Editing a nanobody against a peptidyl-prolyl isomerase

The target was a peptidyl-prolyl cis-trans isomerase: MAEKLTFTLDTGDGEHKDVVIKLRPDLAPGHVERITELAKEGFYDGVVFHRVIPGFMAQGGDPTGTGMGGSDKPDLKAEFNSEPHTRGTCSMARTQVPDSANSQFFICFDDAEFLDGQYTVWGQVEEGMEHVDALPKGEPPAQPGKIVKATIA

The starting binder was a nanobody (VHH): EVQLVESGGGLVKPGGSLRLSCAASGFTVSDYIMAWFRQAPGKEREFVSAIFRSGIILYADSVKGRFTISRDNAKNSLYLQMNSLRAEDTAVYYCAAQKSGPVGRGEVYWGQGTLVTVSS

Predicted complex (target, then binder):
């Protein structure tokens, strides 16, 4: 149903910057459903990117901003697939337990082959990757970038 | 074996103060993200405060200006100084620790909790 997710980002300058993500329900139907549900509920609105590692990935999706939190929905079963982790790949964070994804996600800055087949790829940045590049860096960043609004189309 | 043991909870009147402690073993607190959460009866567990490995500190809006988180690396302990306590601060307070994986949520280790009751 939903084909695209837009994150409107604030990278610290107060300007709206859209990142358009193509959803991949062909790869990860359960994860796409979870992401869509949370976006429609406003769960991601105001959520910071709490862990942003240069040359690797930007991680968010925890409303506490600590990395310790998630949604009150059940953890997801893994949907590991053959889509490679490359620049703009949207994938789902998890613990060492494969069936532990919940709401946290990451967007890759560059190739991360060591993740392939071991993380659930659910989307691909289609437009605005330069705005993801502009997110403040750190674990956590001193002044994190945030999702102003998440919208589904 | 990772262990977190909270202490210092008790009964206190509104406007009072209390200091919670969390003794950690099986890991070094400065290598982990350390946090306090709380759970009031019939409510979801909620974030209170965290201190990151870098020393950056976060507070929930409901406790800003009243609560102070700190850690003592020599004693391998985490603290929460709670001032100007209110009835709505009544909850079981939990110490939490997380070591981030490369792209993981990280395992979160929880203590057993310590009860804080704010009542006349």
């Amino acid at each position: 149903m939903a084909e695209k997710l837009t994150f409107t980002l604030d990278t610290g300058d107060g300007e709206h910057k859209d990142v358009v993500i193509k959803l991949r329900p062909d790869l990860a139907p359960g994860h796409v459903e979870r992401i869509t549900e949370l976006a429609k509920e406003g769960f991601y609105d105001g959520v910071v990117f709490h862990r942003v590692i240069p040359g690797f990935m930007a991680q968010g999706g925890d409303p506490t901003g600590t990395g310790m939190g998630g949604s009150d929905k059940p953890d997801l079963k893994a949907e590991f697939n053959s889509e490679p982790h490359t620049r703009g790949t949207c994938s789902m964070a998890r613990t060492q337990v494969p069936d532990s994804a919940n709401s946290q996600f990451f967007i890759c800055f560059d190739d991360a082959e060591f993740l392939d087949g071991q993380y659930t790829v659910w989307g691909q940045v289609e437009e605005g990757m330069e705005h993801v590049d502009a997110l403040p860096k750190g674990e956590p960043p001193a002044q994190p970038g945030k999702i102003v609004k998440a919208t589904i189309a | 074996e990772v262990q977190l043991v909270e202490s210092g909870g008790g009964l206190v009147k509104p406007g009072g103060s209390l200091r919670l402690s969390c003794a950690a073993s099986g890991f070094t607190v400065s290598d982990y993200i350390m946090a306090w959460f709380r759970q009031a009866p019939g409510k979801e567990r909620e974030f209170v405060s965290a201190i990151f490995r870098s020393g950056i500190i976060l507070y929930a809006d409901s406790v800003k200006g009243r609560f102070t988180i700190s850690r003592d690396n020599a004693k391998n302990s985490l603290y929460l100084q709670m001032n100007s306590l209110r009835a709505e601060d009544t909850a079981v307070y939990y110490c939490a620790a997380q070591k981030s994986g490369p792209v993981g949520r990280g395992e979160v280790y929880w203590g057993q909790g310590t009860l804080v009751t704010v009542s006349s």

The site consisted mostly of target loops. The target's M68 sat among the binder's I33, A35, F37, Q98 and V108. The binder's CDR3 loop made backbone hydrogen bonds to target R51, Q59 and R94 and reached a hydrophobic patch around target F56, L115 and Y119, while CDR2 met target E139 and P140. Residues are numbered sequentially along each chain, without an antibody numbering scheme.

No experiments stand behind these structures or binding outcomes; all are predictions. Each design was made from the best one so far, the incumbent, and compared with it.

The first design carried A35F in CDR1, where the alanine lay against target M68. Under this edit, predicted affinity went down. The variant could not be placed on the target with confidence, perhaps because a phenyl ring overfilled a space suited to a methyl group.

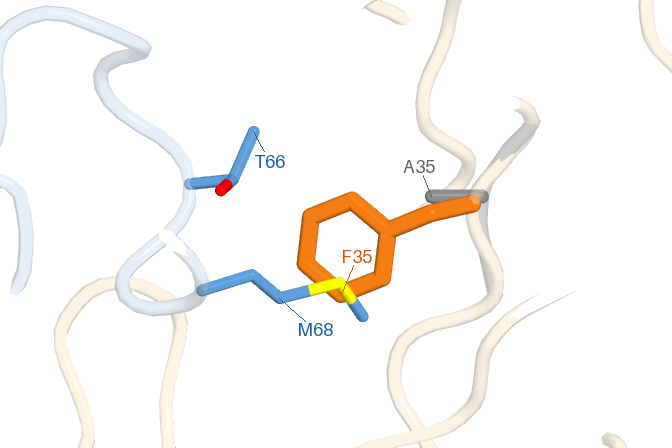
A35F is laid onto the earlier design's pose, with the old side chain in gray, the new one in orange, and target T66 and M68 in blue. Here and below, any dashes link polar atoms that lie close in one sampled model; the discussion ignores those that don't recur across predictions.

Next came V103I in CDR3, whose valine touched target F56, M57, F106, L115 and Y119. Predicted affinity was essentially unaltered, and the incumbent stayed. Isoleucine kept those contacts and added a backbone hydrogen bond to Y119, so the patch seemed to accept an extra methylene without rewarding it.

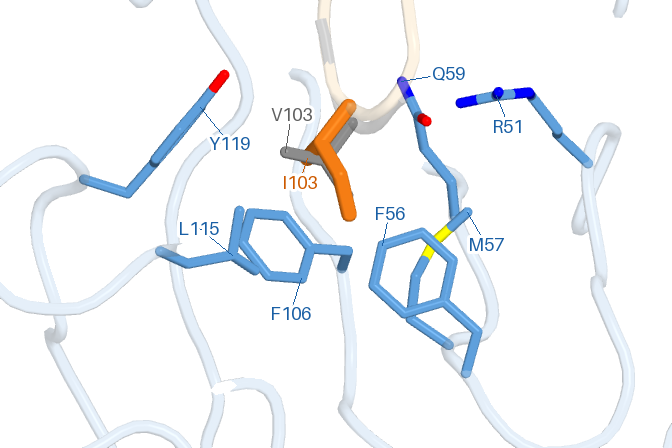
V103I is shown with target F56, M57, F106, L115 and Y119.

R53Y/V108I changed a CDR2 arginine that formed a salt bridge with target E139 and a CDR3 valine that touched target M68. This variant was predicted to bind worse. No reliable pose emerged, and either the lost charge pair or crowding at M68 could have been responsible.

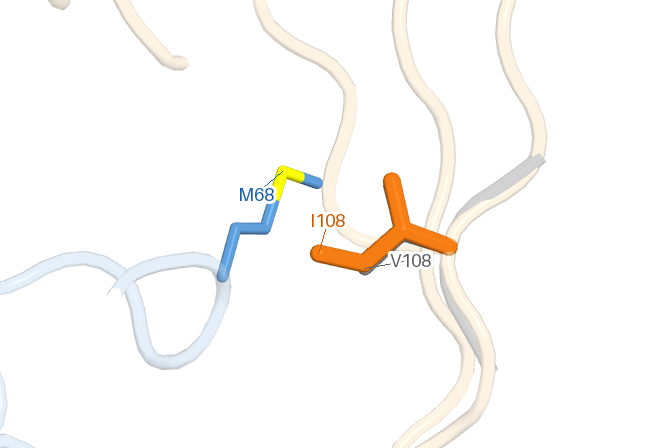
V108I is shown beside target M68.

Q98V replaced a CDR3 glutamine that hydrogen-bonded to the backbone of target G67 and leaned on M68. With the binder so modified, its computed affinity fell. The binding geometry was uncertain, but valine's short, nonpolar side chain cannot make that hydrogen bond, a plausible cause.

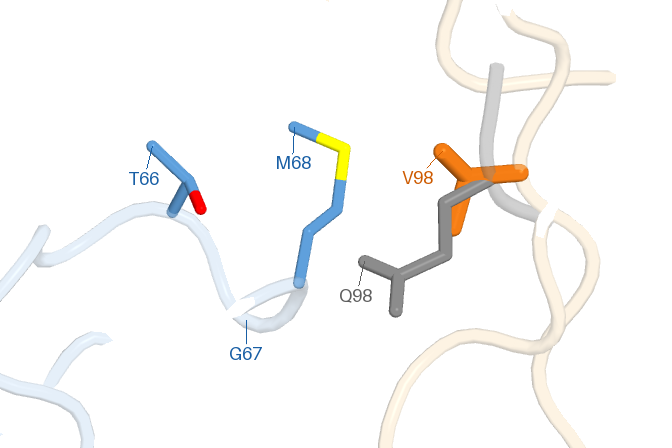
Q98V is shown with target T66, G67 and M68.

P102R/R105I altered two CDR3 residues. The backbone of P102 hydrogen-bonded to target R51. R105 lay against target A93, R94 and Q104, formed a salt bridge with D75, and hydrogen-bonded to the target backbone at R94 and S100. Predicted affinity increased greatly, and this design became the incumbent. R102 kept the bond to R51. I105 gave up the D75 and S100 interactions, kept the rest and added contact with target T95. A compact hydrophobic side chain may have suited this loop better than a long charged one, though the gain cannot be assigned to either edit alone.

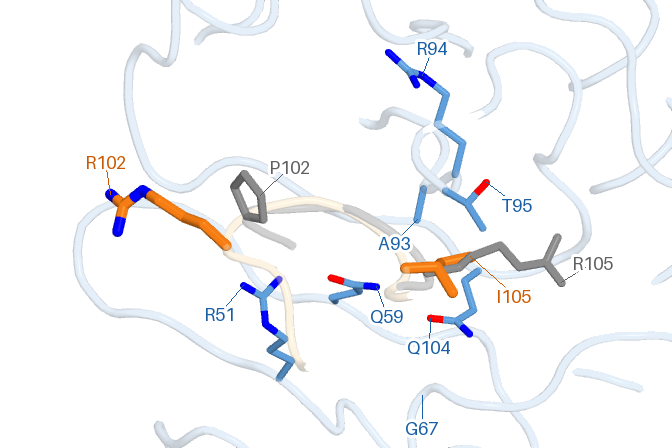
P102R/R105I is shown with target R51, A93, R94, T95 and Q104.

I33F changed a CDR1 isoleucine resting against target M68. Under this edit, predicted affinity went down sharply. The complex had no dependable pose; as at binder position 35, an aromatic ring may have been too bulky beside the methionine.

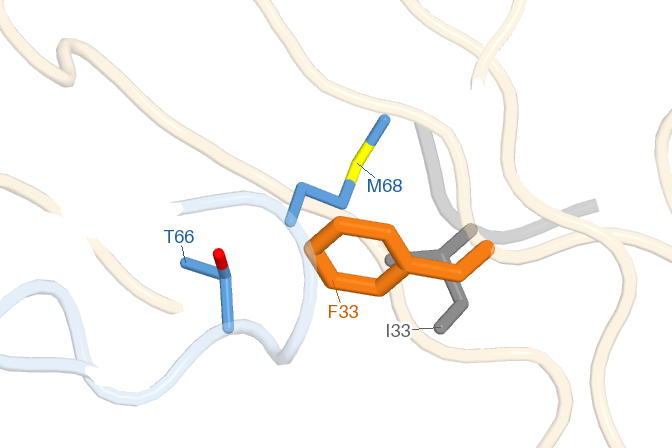
I33F is shown with target T66 and M68.

G101P/I105P put two prolines into CDR3. The backbone of G101 bonded to target R51, while I105 touched target A93, R94, T95 and Q104 and paired with the R94 backbone. Modelled affinity was severely compromised. P101 kept the R51 bond, but P105 lost both the T95 contact and the R94 bond. Proline has no backbone NH to donate, which made position 105 the likelier source of trouble.

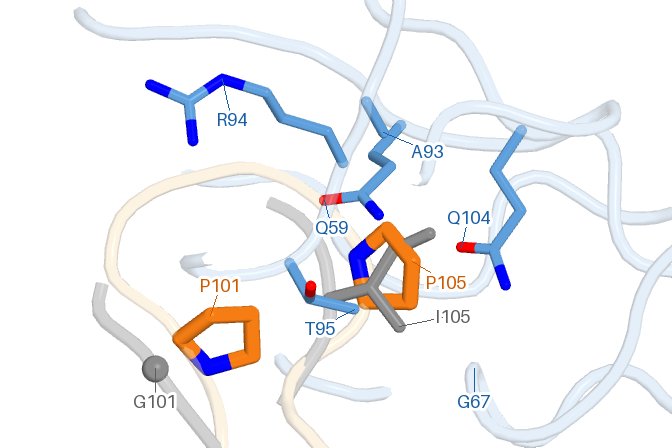
G101P/I105P is shown with target A93, R94, T95 and Q104.

V103M replaced the valine that, in this incumbent, touched target F56, L115 and Y119. The variant was expected to bind worse. Methionine kept only Y119, adding a backbone hydrogen bond to it, and the binder's neighboring G104 lost its bond to target Q59. The longer, unbranched side chain probably unsettled this stretch of the loop.

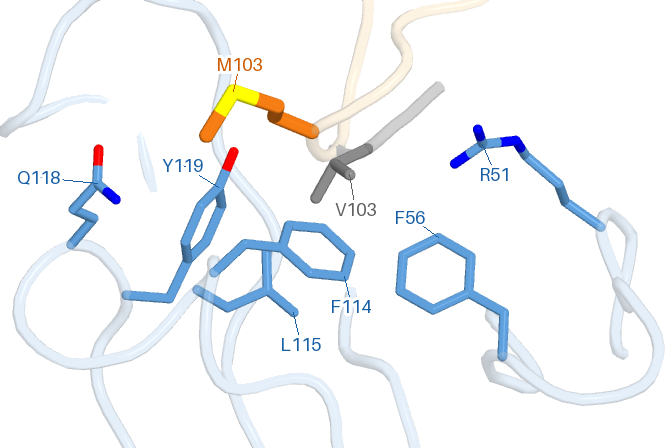
V103M is shown with target F56, F114, L115 and Y119.

I56Y/G104Y changed a CDR2 isoleucine lying on target P140 and A142, along with the CDR3 glycine bonded to target Q59. With these edits, computed affinity fell steeply. No convincing pose was found. A tyrosine may not have fitted where glycine approached the target, but the edit at 56 could also have contributed.

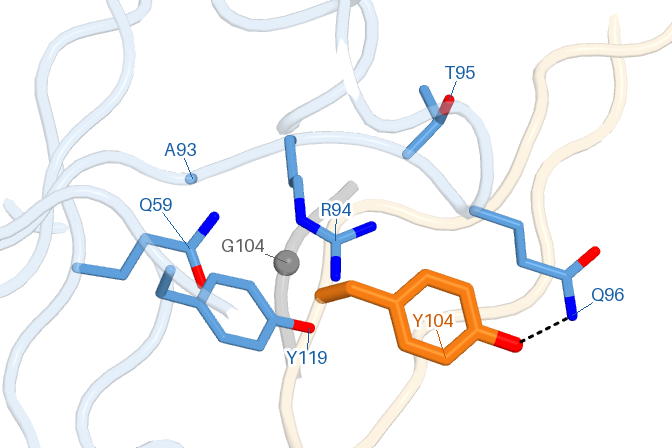
G104Y is shown with target Q59, A93, R94, T95, Q96 and Y119.

S100P replaced a CDR3 serine that only grazed target R51 and E139. Predicted affinity increased relative to the incumbent, and the edit was carried forward. The proline made no consistent contact with the target, so contacts did not explain the gain. Its ring may have helped hold the loop in its binding shape.

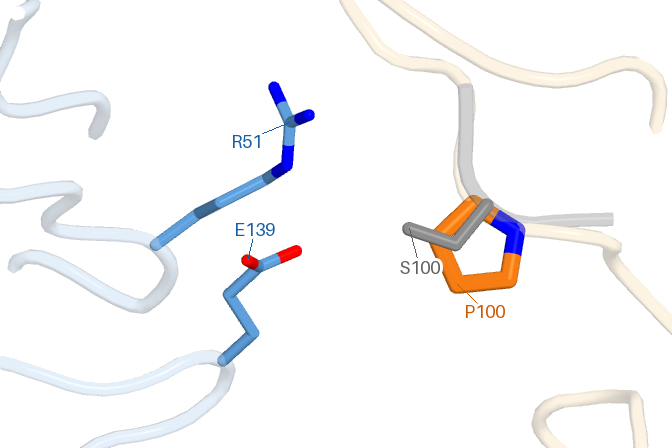
S100P is shown with target R51 and E139.

L58Q/A96V changed two residues in only faint contact with the target: CDR2's L58, near target T64, G65 and T66, and CDR3's A96, near target M68. Under this pair, predicted affinity went far down. Q58 remained marginal, while V96 pressed against M68 and the binder's V108 lost its contact there. Valine may have disturbed the fit around the methionine, although neither edit was tested alone.

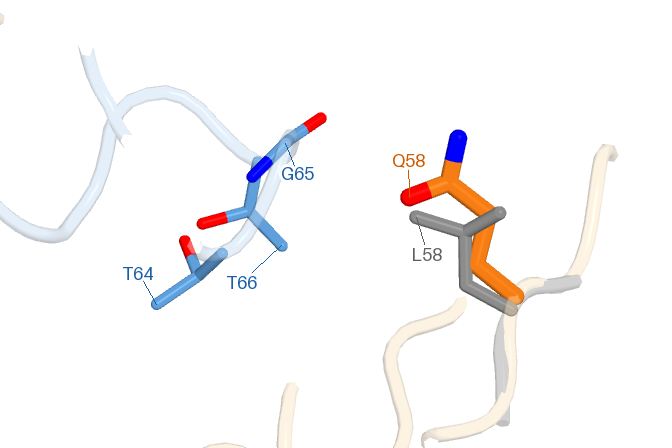
L58Q is shown with target T64, G65 and T66.

I105Y replaced the isoleucine lying against target A93, R94, T95 and Q104. Modelled affinity was about unaltered, so isoleucine stayed. Tyrosine kept those contacts and the R94 backbone bond and added a hydrogen bond to the backbone of target S100, while binder V103 gained contact with target F106. Position 105 apparently had room for a larger side chain, but the added contacts brought no clear benefit.

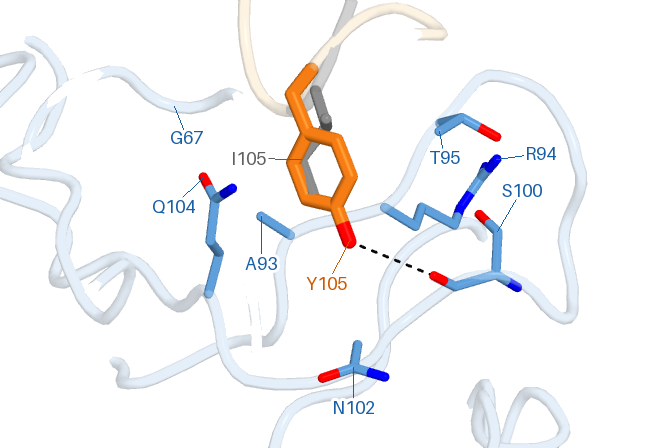
I105Y is shown with target A93, R94, T95, S100 and Q104.

R102D reversed the charge of a CDR3 residue whose backbone bonded to target R51. The variant was predicted to bind about equally well and was not kept. Aspartate preserved the bond, and binder V103 again picked up target F106. Charge probably mattered little because this position engaged the target through its main chain.

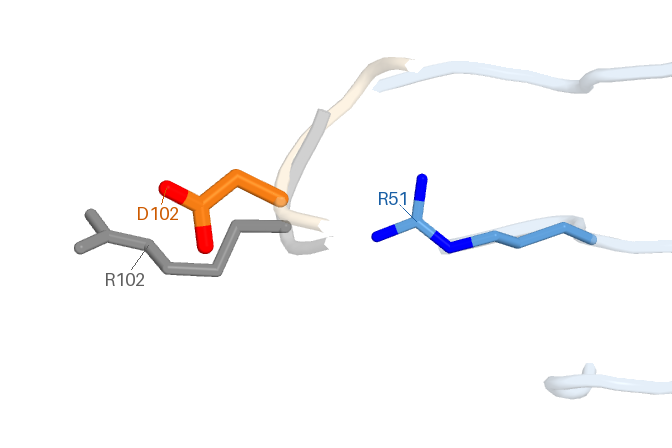
R102D is shown beside target R51.

V103D/V108I changed the valine on target F56, L115 and Y119 and the valine on target M68. With the binder modified this way, its predicted affinity fell. I108 still touched M68, but D103 lost F56, and binder G104 lost its bond to target Q59, even as binder R102 reached target F114. A charge in a hydrophobic patch was a likely cost, though V108I could not be ruled out.

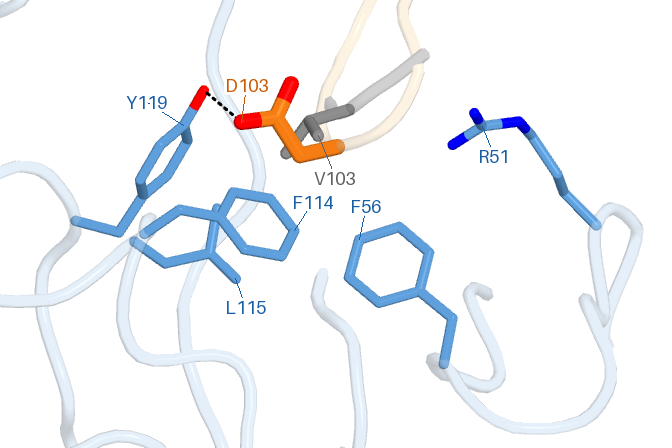
V103D is shown with target F56, F114, L115 and Y119.

G101P, now on its own, replaced the glycine whose backbone bonded to target R51. Computed affinity increased relative to the incumbent, and the edit was kept. Proline preserved the bond, and binder R102 gained contact with target F114, perhaps because the loop was stiffer. This suggested that I105P had caused the earlier pair's decline, although that design also lacked S100P.

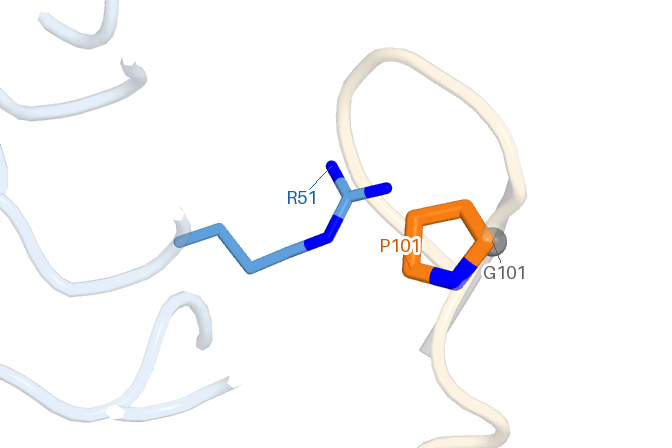
G101P is shown beside target R51.

The best design overall, S100P/G101P/P102R/R105I, had a confidently modelled interface and was predicted to bind far better than the start: EVQLVESGGGLVKPGGSLRLSCAASGFTVSDYIMAWFRQAPGKEREFVSAIFRSGIILYADSVKGRFTISRDNAKNSLYLQMNSLRAEDTAVYYCAAQKPPRVGIGEVYWGQGTLVTVSS

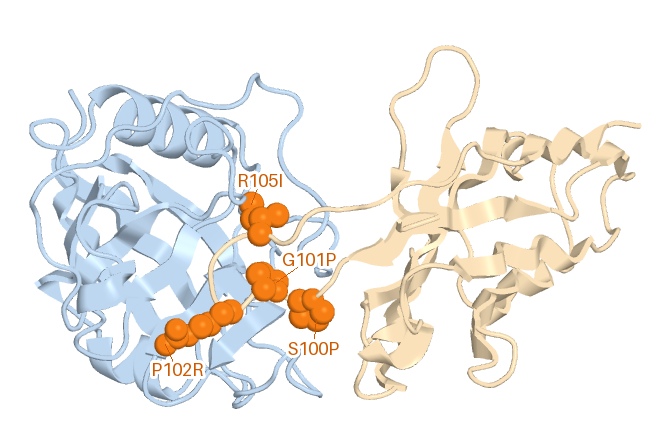
The final complex is shown with the target in pale blue, the binder in pale orange, and the side chains that differ from the start as orange spheres.

For this target, the predictions favored keeping the binder's I33, A35, F37, Q98 and V108 around target M68, with Q98 also bonding to the target's G67 backbone. Every design that added bulk around the methionine fared worse. Binder F47, F52 and I56 supplied further hydrophobic contact with the target loops around T66 and P140.

In CDR3, the predictions favored prolines at 100 and 101, a beta-branched hydrophobic residue such as valine or isoleucine at 103, the original glycine at 104, and isoleucine or tyrosine at 105, while 102 accepted either charge. They argued against methionine at 103 and, on the weaker evidence of paired edits, against aspartate at 103, tyrosine at 104 and proline at 105. Prolines appeared useful only where the loop kept its backbone hydrogen bonds to target R51, Q59 and R94.